# Shaping a Nanobody Against the Ribonuclease P Protein

The starting design is a 124-residue nanobody that lays its CDR3 loop across strands and a neighboring helix of the ribonuclease P protein component from Bacillota. All structures and binding effects described here are computed predictions, not laboratory measurements.

Target sequence: MDYRLDKTRRIINNNEYRLVYKHGKYEVGRLCVLYRMPVAKQKTRIGFVTGKKVGCAVERNRARRLMKEVYRLNQHQIREGYHIVIVGRGPLKDATYERAEKEILYLLRKSKLLV

Starting nanobody: EVQLVESGGGVVQPGRSLRLSCAASGFTISDSDMHWVRQAPGKGLEWIGYIDDDGSTDYNPSLKSLVTISRDDSTNTLYLQMNSLRAEDTAIYYCAKERFNLGLPGSVDVLGYWGKGTLVTVSS

Here is the predicted structure of the unmutated complex.
Amino acid sequence: MDYRLDKTRRIINNNEYRLVYKHGKYEVGRLCVLYRMPVAKQKTRIGFVTGKKVGCAVERNRARRLMKEVYRLNQHQIREGYHIVIVGRGPLKDATYERAEKEILYLLRKSKLLV
Amino acid sequence: EVQLVESGGGVVQPGRSLRLSCAASGFTISDSDMHWVRQAPGKGLEWIGYIDDDGSTDYNPSLKSLVTISRDDSTNTLYLQMNSLRAEDTAIYYCAKERFNLGLPGSVDVLGYWGKGTLVTVSS
């Protein structure tokens, strides 16, 4: 079983991020906000974003890797047909894997993104 | 309910300065990341800058030398100071509030609450 999060499963284009923010629905957590937008007949793709509220470049990179790791290990449960963006909030800087996983799974379930 | 009302627009001669105000109600302005955005006739939205809840500012690099964002917490009011105005600064100017204080400078698509805008016309 391969848990790698393939590049074909990542949002790369800035315009695709903008469309998800503009047209997608969101669910809010203490550690992050999850946006999702349905996309007809496409595989689900995801992007991970951190802004200045998370901290310095090192802290933002850690937070992105943490969100990516949570998603990567749970991606087999994810419904197809969506573009998803997870934006880290300030408290994510200091979050453990376990706290981040609990919240991200909760937000995925609330967003009806789990199979 | 969140409300934002811009004022201070009007016709101004090139080279002059202008200060726009944004009266906020329904929330405490110092708890929010607040933005200024403009839209010139026939153009898309252009992000001007923001002031975050800690008072730190960040600006569009192309406008940085011309603008200053400030707020007055006692009156719950956001300000945009613009200097050395030129005809290309003619636009509708909006204040906006981030829904979640995400700290994403330049990203207008995450702004949840917008004022109706105030028109600034720079005419020679």
């Amino acid at each position: 079983m391969d848990y790698r999060l393939d590049k074909t499963r990542r949002i790369i284009n800035n315009n695709e991020y903008r469309l998800v923010y503009k047209h997608g629905k969101y669910e809010v957590g203490r550690l992050c906000v999850l946006y999702r937008m349905p996309v007809a007949k496409q595989k689900t793709r995801i992007g991970f974003v951190t802004g200045k509220k998370v901290g310095c470049a090192v802290e933002r990179n850690r937070a992105r890797r943490l969100m990516k790791e949570v998603y990567r290990l749970n991606q087999h449960q994810i419904r197809e047909g969506y573009h998803i963006v997870i934006v880290g909030r300030g408290p994510l800087k200091d979050a453990t894997y376990e706290r981040a996983e609990k919240e991200i799974l909760y937000l995925l379930r609330k967003s009806k993104l789990l199979v | 309910e969140v409300q934002l009302v811009e004022s201070g627009g009007g016709v101004v001669q090139p080279g002059r300065s202008l200060r726009l105000s944004c009266a906020a109600s329904g929330f405490t302005i110092s708890d929010s990341d607040m933005h200024w955005v403009r839209q010139a006739p026939g153009k898309g939205l252009e992000w001007i800058g923001y002031i975050d809840d800690d008072g730190s500012t960040d600006y569009n690099p192309s406008l940085k030398s011309l603008v200053t964002i400030s707020r007055d917490d006692s009156t719950n009011t956001l300000y945009l100071q613009m200097n050395s105005l030129r005809a290309e600064d003619t636009a509708i100017y909006y204040c906006a509030k981030e829904r979640f204080n995400l700290g994403l400078p330049g990203s207008v698509d995450v702004l949840g609450y917008w004022g109706k805008g105030t028109l600034v016309t720079v005419s020679s």

Residues are numbered sequentially along each chain, not by an antibody scheme. In CDR3, Phe100, Leu102, Leu104 and Val110 rest on nonpolar and aromatic target side chains. Binder Arg99 and Gly103 add hydrogen bonds, and Asp109 pairs with target Arg18. Asp33 of CDR1 and Asp53 of CDR2 both form salt bridges with target Lys53.

## The CDR3 loop and its neighbors

The first mutant combines Y50N, N101Y and V110S. Binder Tyr50 and Asn101 graze target Lys52 and Lys53, respectively, while Val110 lies against target Tyr21. This form is predicted to grip the target far less tightly. No reliable pose emerges. Losing the nonpolar valine may contribute, but the three changes cannot be separated.

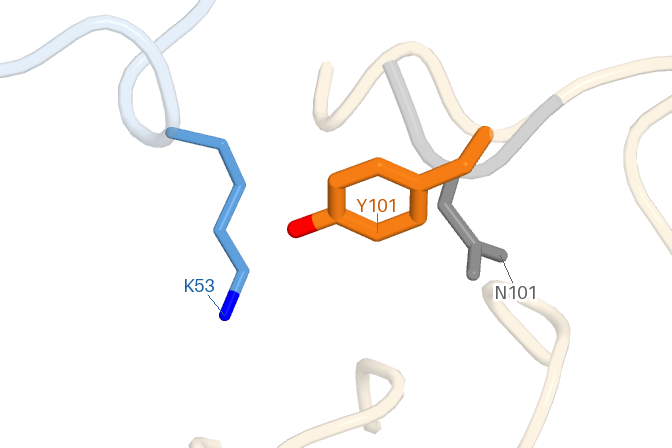
N101Y beside target Lys53, with the old side chain in gray, the new one in orange and the target in blue. Each close-up shows one of several predicted models, with close polar atoms joined by dashes; the text follows the consensus of the predictions, so the two can differ.

G103E and P105N alter a glycine whose backbone hydrogen-bonds to that of target Lys52 and a proline with no consistent contact. The predicted hold on the target is much weaker, and the binder has no settled position. Glycine and proline have unusual backbone preferences, so replacing them may distort the loop.

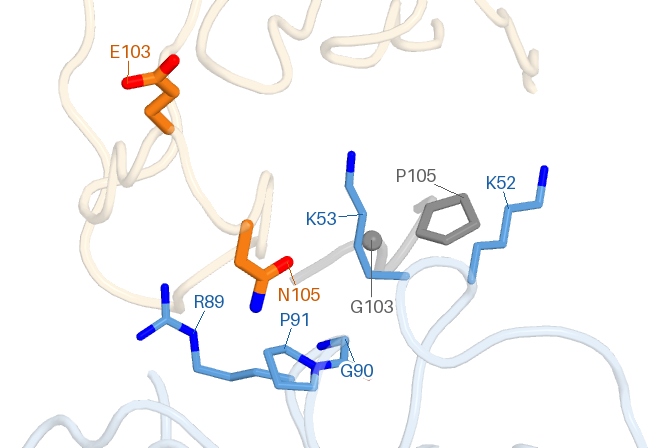
G103E and P105N laid onto the earlier pose, near target Lys52, Lys53 and Arg89.

D53T replaces a salt-bridge partner of target Lys53, and L102W replaces the leucine against target Val87. The pair is likely a major setback. The model cannot place this binder with confidence, perhaps because tryptophan is too large for the leucine's site, although neither change is tested alone.

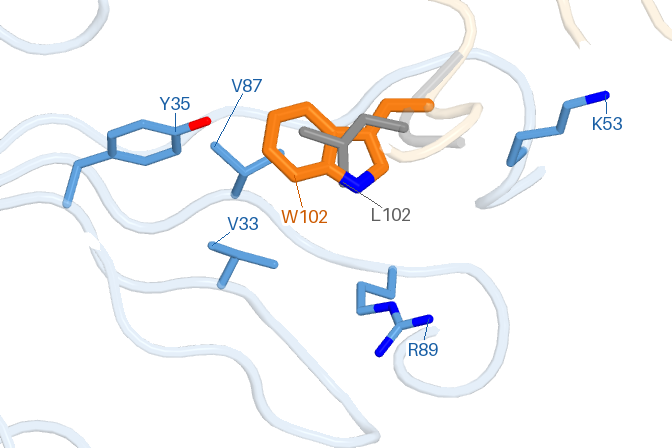
L102W among target Val33, Tyr35, Val87 and Arg89.

D33E and D53L change both aspartates paired with target Lys53, while L104I changes the leucine on target Val49. The predicted verdict is a roughly equivalent binder, and the changes are not kept. Glu33 retains its salt bridge, but Leu53 and Ile104 only skim the target. New contacts may compensate: binder Asp52 pairs with target Lys53, and binder Tyr50 packs against and hydrogen-bonds to target Lys52.

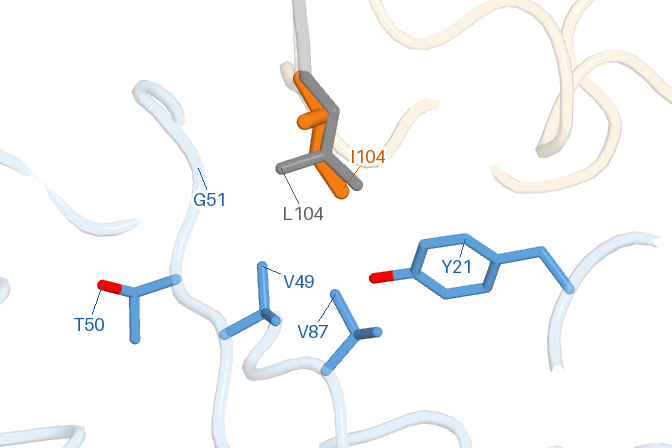
L104I near target Tyr21, Val49 and Gly51.

F100R replaces the ring that lies across target Tyr26, Val28 and Val33. When it is modeled, the complex is severely destabilized, with no dependable pose. This single change suggests that the patch needs a broad nonpolar surface, which a flexible, charged arginine supplies poorly.

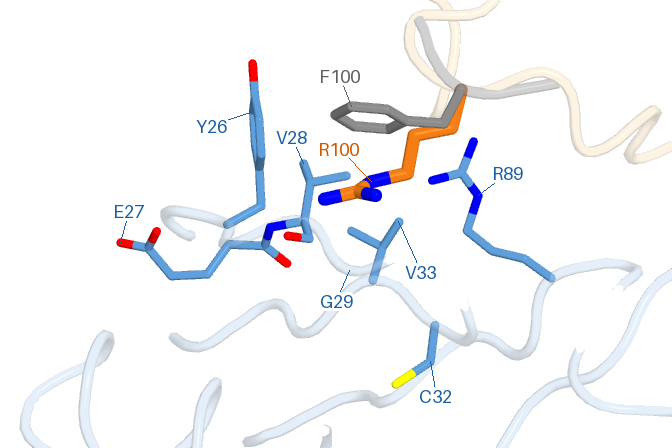
F100R laid onto the earlier pose, with target Tyr26, Val28, Val33 and Arg89.

D52E lengthens a binder aspartate that brushes target Lys53, and R99M replaces an arginine that both leans on and hydrogen-bonds to target Tyr26. The computed interface is about as good as before, so the starting sequence remains the working design. Glu52 gains a salt bridge to target Lys53, while Met99 keeps the packing without the hydrogen bond. Gain and loss may cancel, or both may be small.

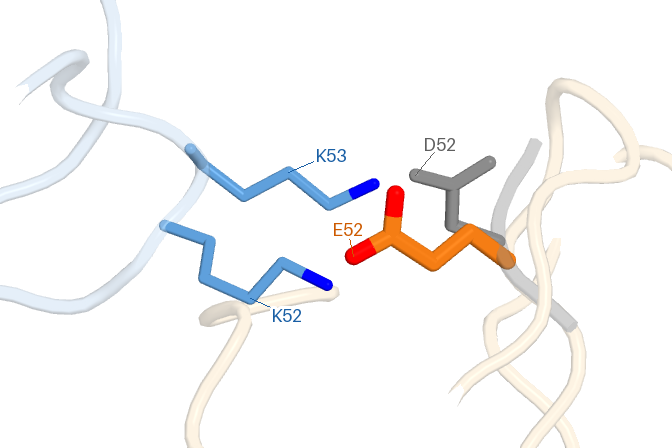
D52E beside target Lys52 and Lys53.

## The target's Tyr21 helix and lysine pair

D109E and V110L each add one carbon, to the partners of target Arg18 and Tyr21, respectively. This form is predicted to grip more tightly and becomes the working design. Glu109 keeps the salt bridge and now lies along target Arg18, Tyr21 and Lys22, while Leu110 reaches both Tyr21 and Tyr35 of the target. The wider packing probably outweighs the loss of binder Gly103's backbone hydrogen bond.

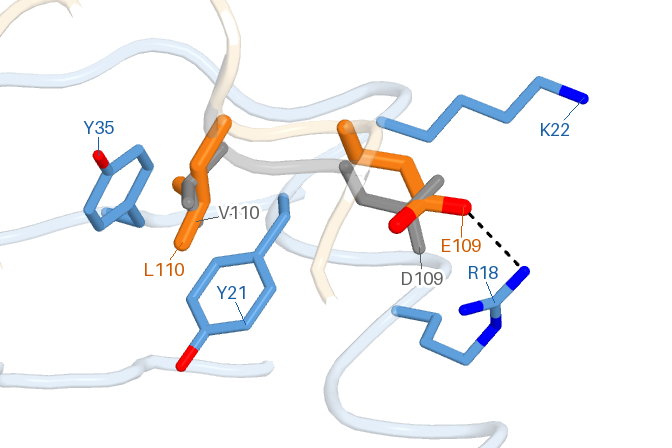
D109E and V110L with target Arg18, Tyr21, Lys22 and Tyr35.

Y50Q replaces the CDR2 tyrosine that lightly touches target Lys52. The modeled hold is stronger, and the change is carried forward. Gln50 makes equally little contact, so its own interactions do not explain the gain. The effect may be indirect, since binder Asp52 acquires a salt bridge to target Lys53.

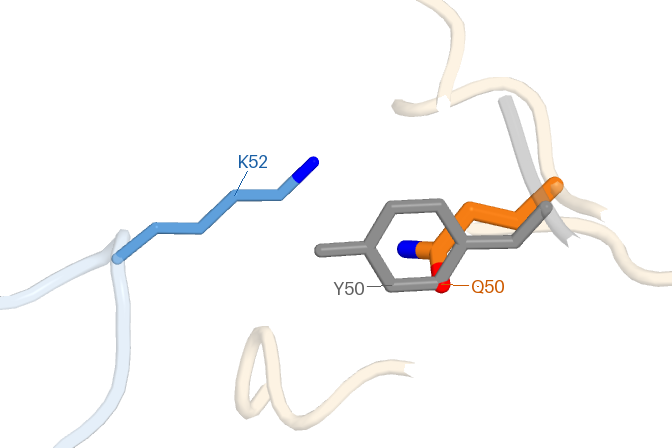
Y50Q beside target Lys52.

D52N, D53E and S107Y come together. Binder Asp52 bridges target Lys52 and Lys53, binder Asp53 pairs with the latter, and Ser107 has no lasting contact. The combination is likely an improvement, and all three changes enter the working design.

Asn52 gives up both salt bridges, while Glu53 keeps its own. Tyr107 hydrogen-bonds to target Asn14 and covers target Arg18 and Tyr21, and the backbone of binder Gly106 also bonds to that arginine. These helix contacts are a plausible source of the gain, though no mutant isolates them.

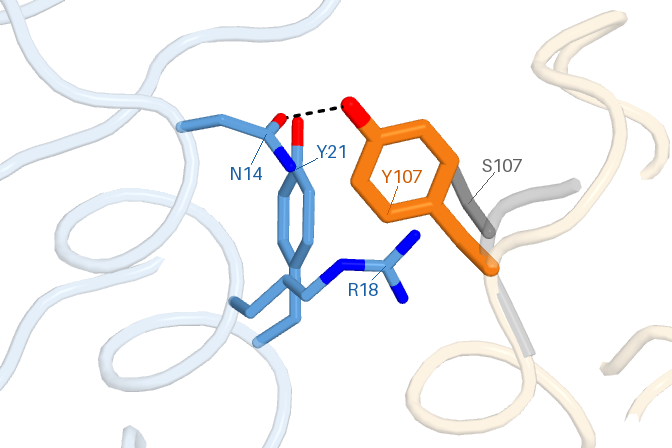
S107Y with target Asn14, Arg18 and Tyr21.

D33Y, N101Y and L110I alter the aspartate paired with target Lys53, the asparagine grazing that lysine, and the leucine on target Tyr21 and Tyr35. The computed verdict is a badly impaired binder. Without a trustworthy pose the cause is uncertain, but two new rings may crowd the lysine as it loses an acidic partner.

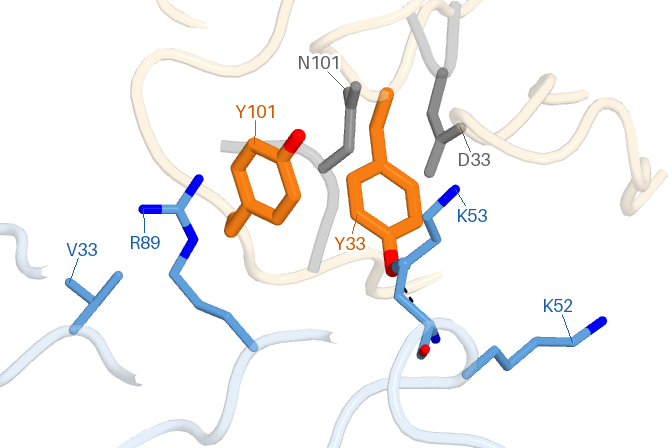
D33Y and N101Y near target Val33, Lys52, Lys53 and Arg89.

E53Q, Y107V and L110F change a glutamate paired with target Lys53, the tyrosine on the target helix, and the leucine on target Tyr21 and Tyr35. The modeled complex is essentially as stable as before, and the working design stands. Gln53 hydrogen-bonds to the lysine, Val107 retains only the contact with target Tyr21, and Phe110 meets both target tyrosines. The larger ring at 110 might offset losses at the other two positions.

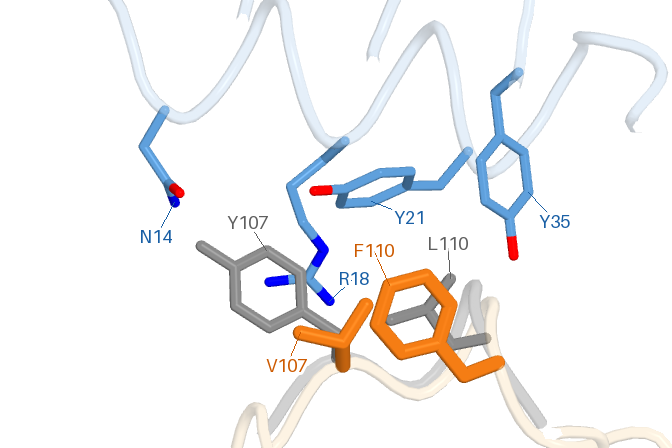
Y107V and L110F with target Asn14, Arg18, Tyr21 and Tyr35.

## The target's strand surface and its charged borders

L102E changes the leucine on target Val87, and E109F changes the glutamate along target Arg18, Tyr21 and Lys22. The predicted interface is far worse than that of the working design.

Glu102 still touches target Val87 and hydrogen-bonds to target Tyr35, but it probably pays to bury a charge. Phe109 touches target Arg18 without a salt bridge, and binder Gly106 and Tyr107 lose their hydrogen bonds to the helix. New bonds from binder Asp33 and Asn52 to target Lys52 apparently cannot compensate.

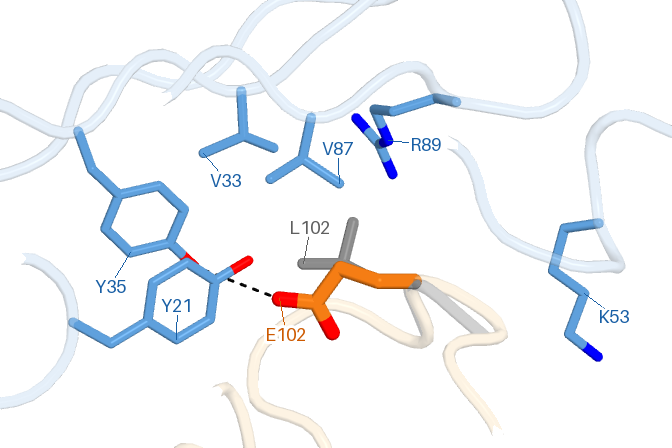
L102E among target Tyr21, Val33, Tyr35 and Val87.

D33E and N101D alter one residue paired with target Lys53 and another just touching it, while E109W replaces the partner of target Arg18. This form is expected to grip far less tightly, and it has no well-defined pose. Because D33E is tolerated in an earlier combination, suspicion falls on the new charge at 101 or the bulky, uncharged ring at 109.

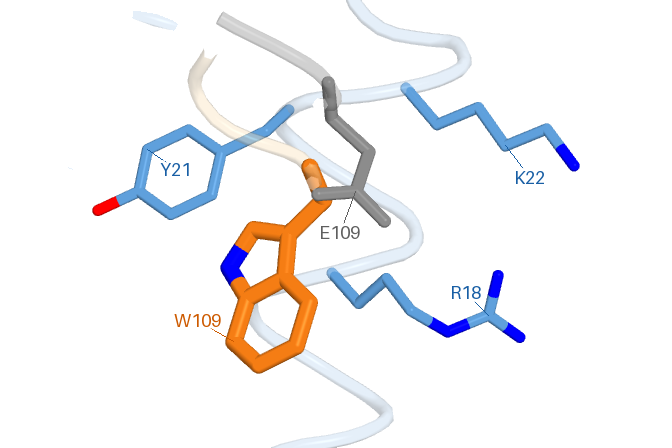
E109W beside target Arg18, Tyr21 and Lys22.

D33W alone replaces the CDR1 aspartate that pairs with target Lys53. The predicted hold is weaker. Trp33 lies against target Lys52 and Lys53 but cannot form a salt bridge, and binder Arg99 loses its contacts with target Tyr26. Bulk seems a poor substitute for charge here.

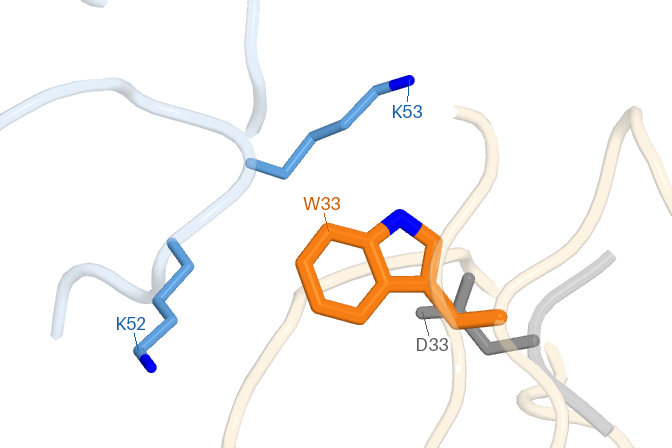
D33W beside target Lys52 and Lys53.

L104M changes the leucine resting on target Val49. It is likely a wash and is not adopted. Met104 keeps that contact and also reaches target Tyr21, suggesting that the site accepts another nonpolar chain without rewarding the extra reach.

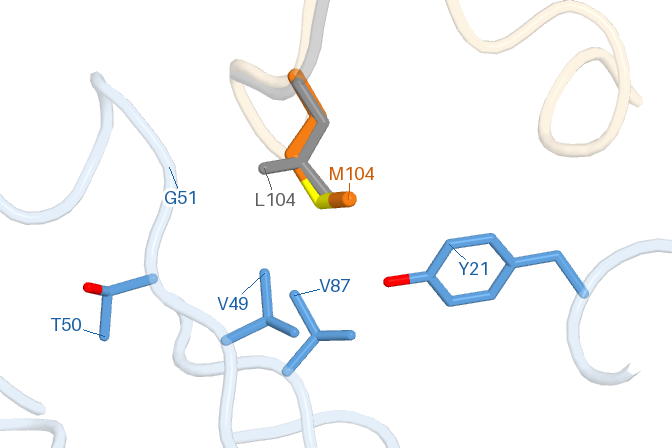
L104M near target Tyr21, Val49 and Val87.

L102E is paired with P105T, changing the leucine on target Val87 and a proline that now grazes target Lys52. The predicted verdict is a greatly impaired binder.

Both new residues keep those contacts, but the interface shifts around them. Binder Glu53 loses its salt bridge, Arg99 its hydrogen bond and Leu104 its packing, although Asn101, Tyr107 and Glu109 gain contacts. A charge at 102 is again a suspect, as is a loop loosened by losing proline.

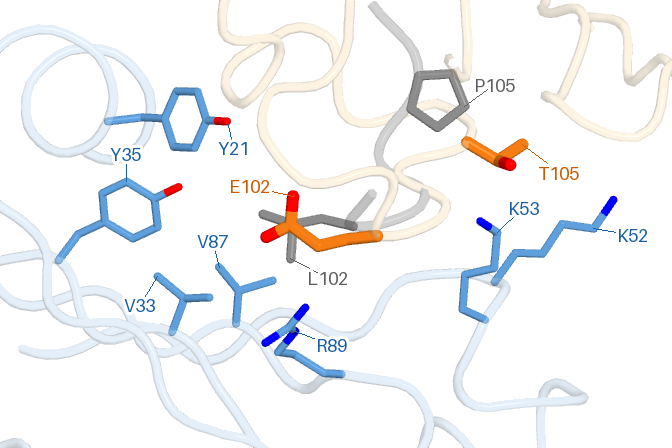
L102E and P105T with target Tyr35, Lys52, Lys53 and Val87.

F100T and L102K replace the ring on target Tyr26, Val28 and Val33 and the leucine on target Val87. In the model, the complex is strongly destabilized, and no convincing pose remains. Shrinking one nonpolar side chain and charging the other plausibly undermines the packing on the strands.

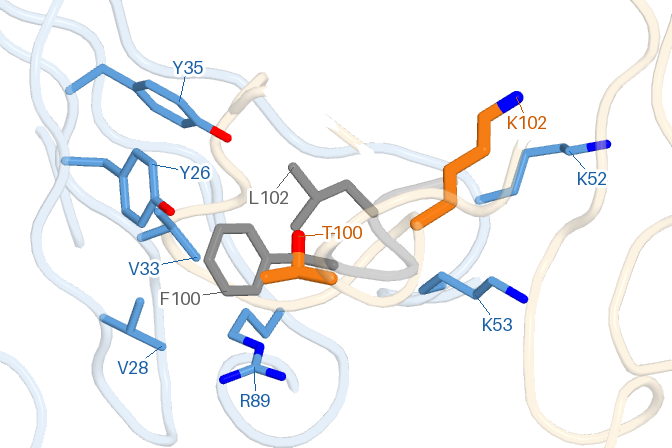
F100T and L102K laid onto the earlier pose, with target Tyr26, Val28, Val33 and Tyr35.

## The whole interface

The best design carries Y50Q, D52N, D53E, S107Y, D109E and V110L, and it is predicted to bind far better than the starting nanobody. Its confidently modeled interface includes the backbone hydrogen bond from binder Gly103 to target Lys52, along with a salt bridge from binder Asp58 to the same lysine.

Final nanobody: EVQLVESGGGVVQPGRSLRLSCAASGFTISDSDMHWVRQAPGKGLEWIGQINEDGSTDYNPSLKSLVTISRDDSTNTLYLQMNSLRAEDTAIYYCAKERFNLGLPGYVELLGYWGKGTLVTVSS

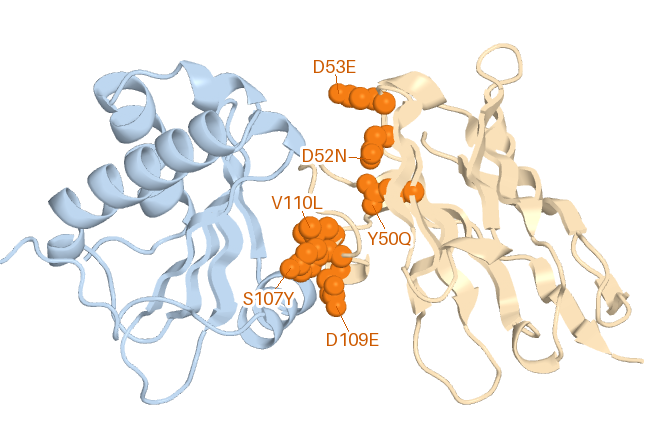
The final complex, with the target in pale blue, the binder in pale orange and the side chains that differ from the start as orange spheres.

On the target's strands, the predictions favor nonpolar binder side chains: phenylalanine at 100, leucine at 102, and leucine or methionine at 104. The evidence is most direct for Phe100. Every mutant that replaces Leu102 fares far worse, but each carries a second change.

Along the target's Tyr21 helix, they favor reach: glutamate at binder position 109 to combine packing with a salt bridge, a sizable nonpolar residue such as leucine at 110, and tyrosine at 107, although valine there is tolerated in one combination. Around target Lys52 and Lys53, they favor acidic partners, particularly at binder position 33, while positions 52 and 53 are more forgiving. Glutamine is preferred to tyrosine at 50.

The predictions argue against charge at binder positions 100 and 102, large rings at 33, 102 and 109, and replacing Gly103 and Pro105 together, though most of these cautions rest on combined changes.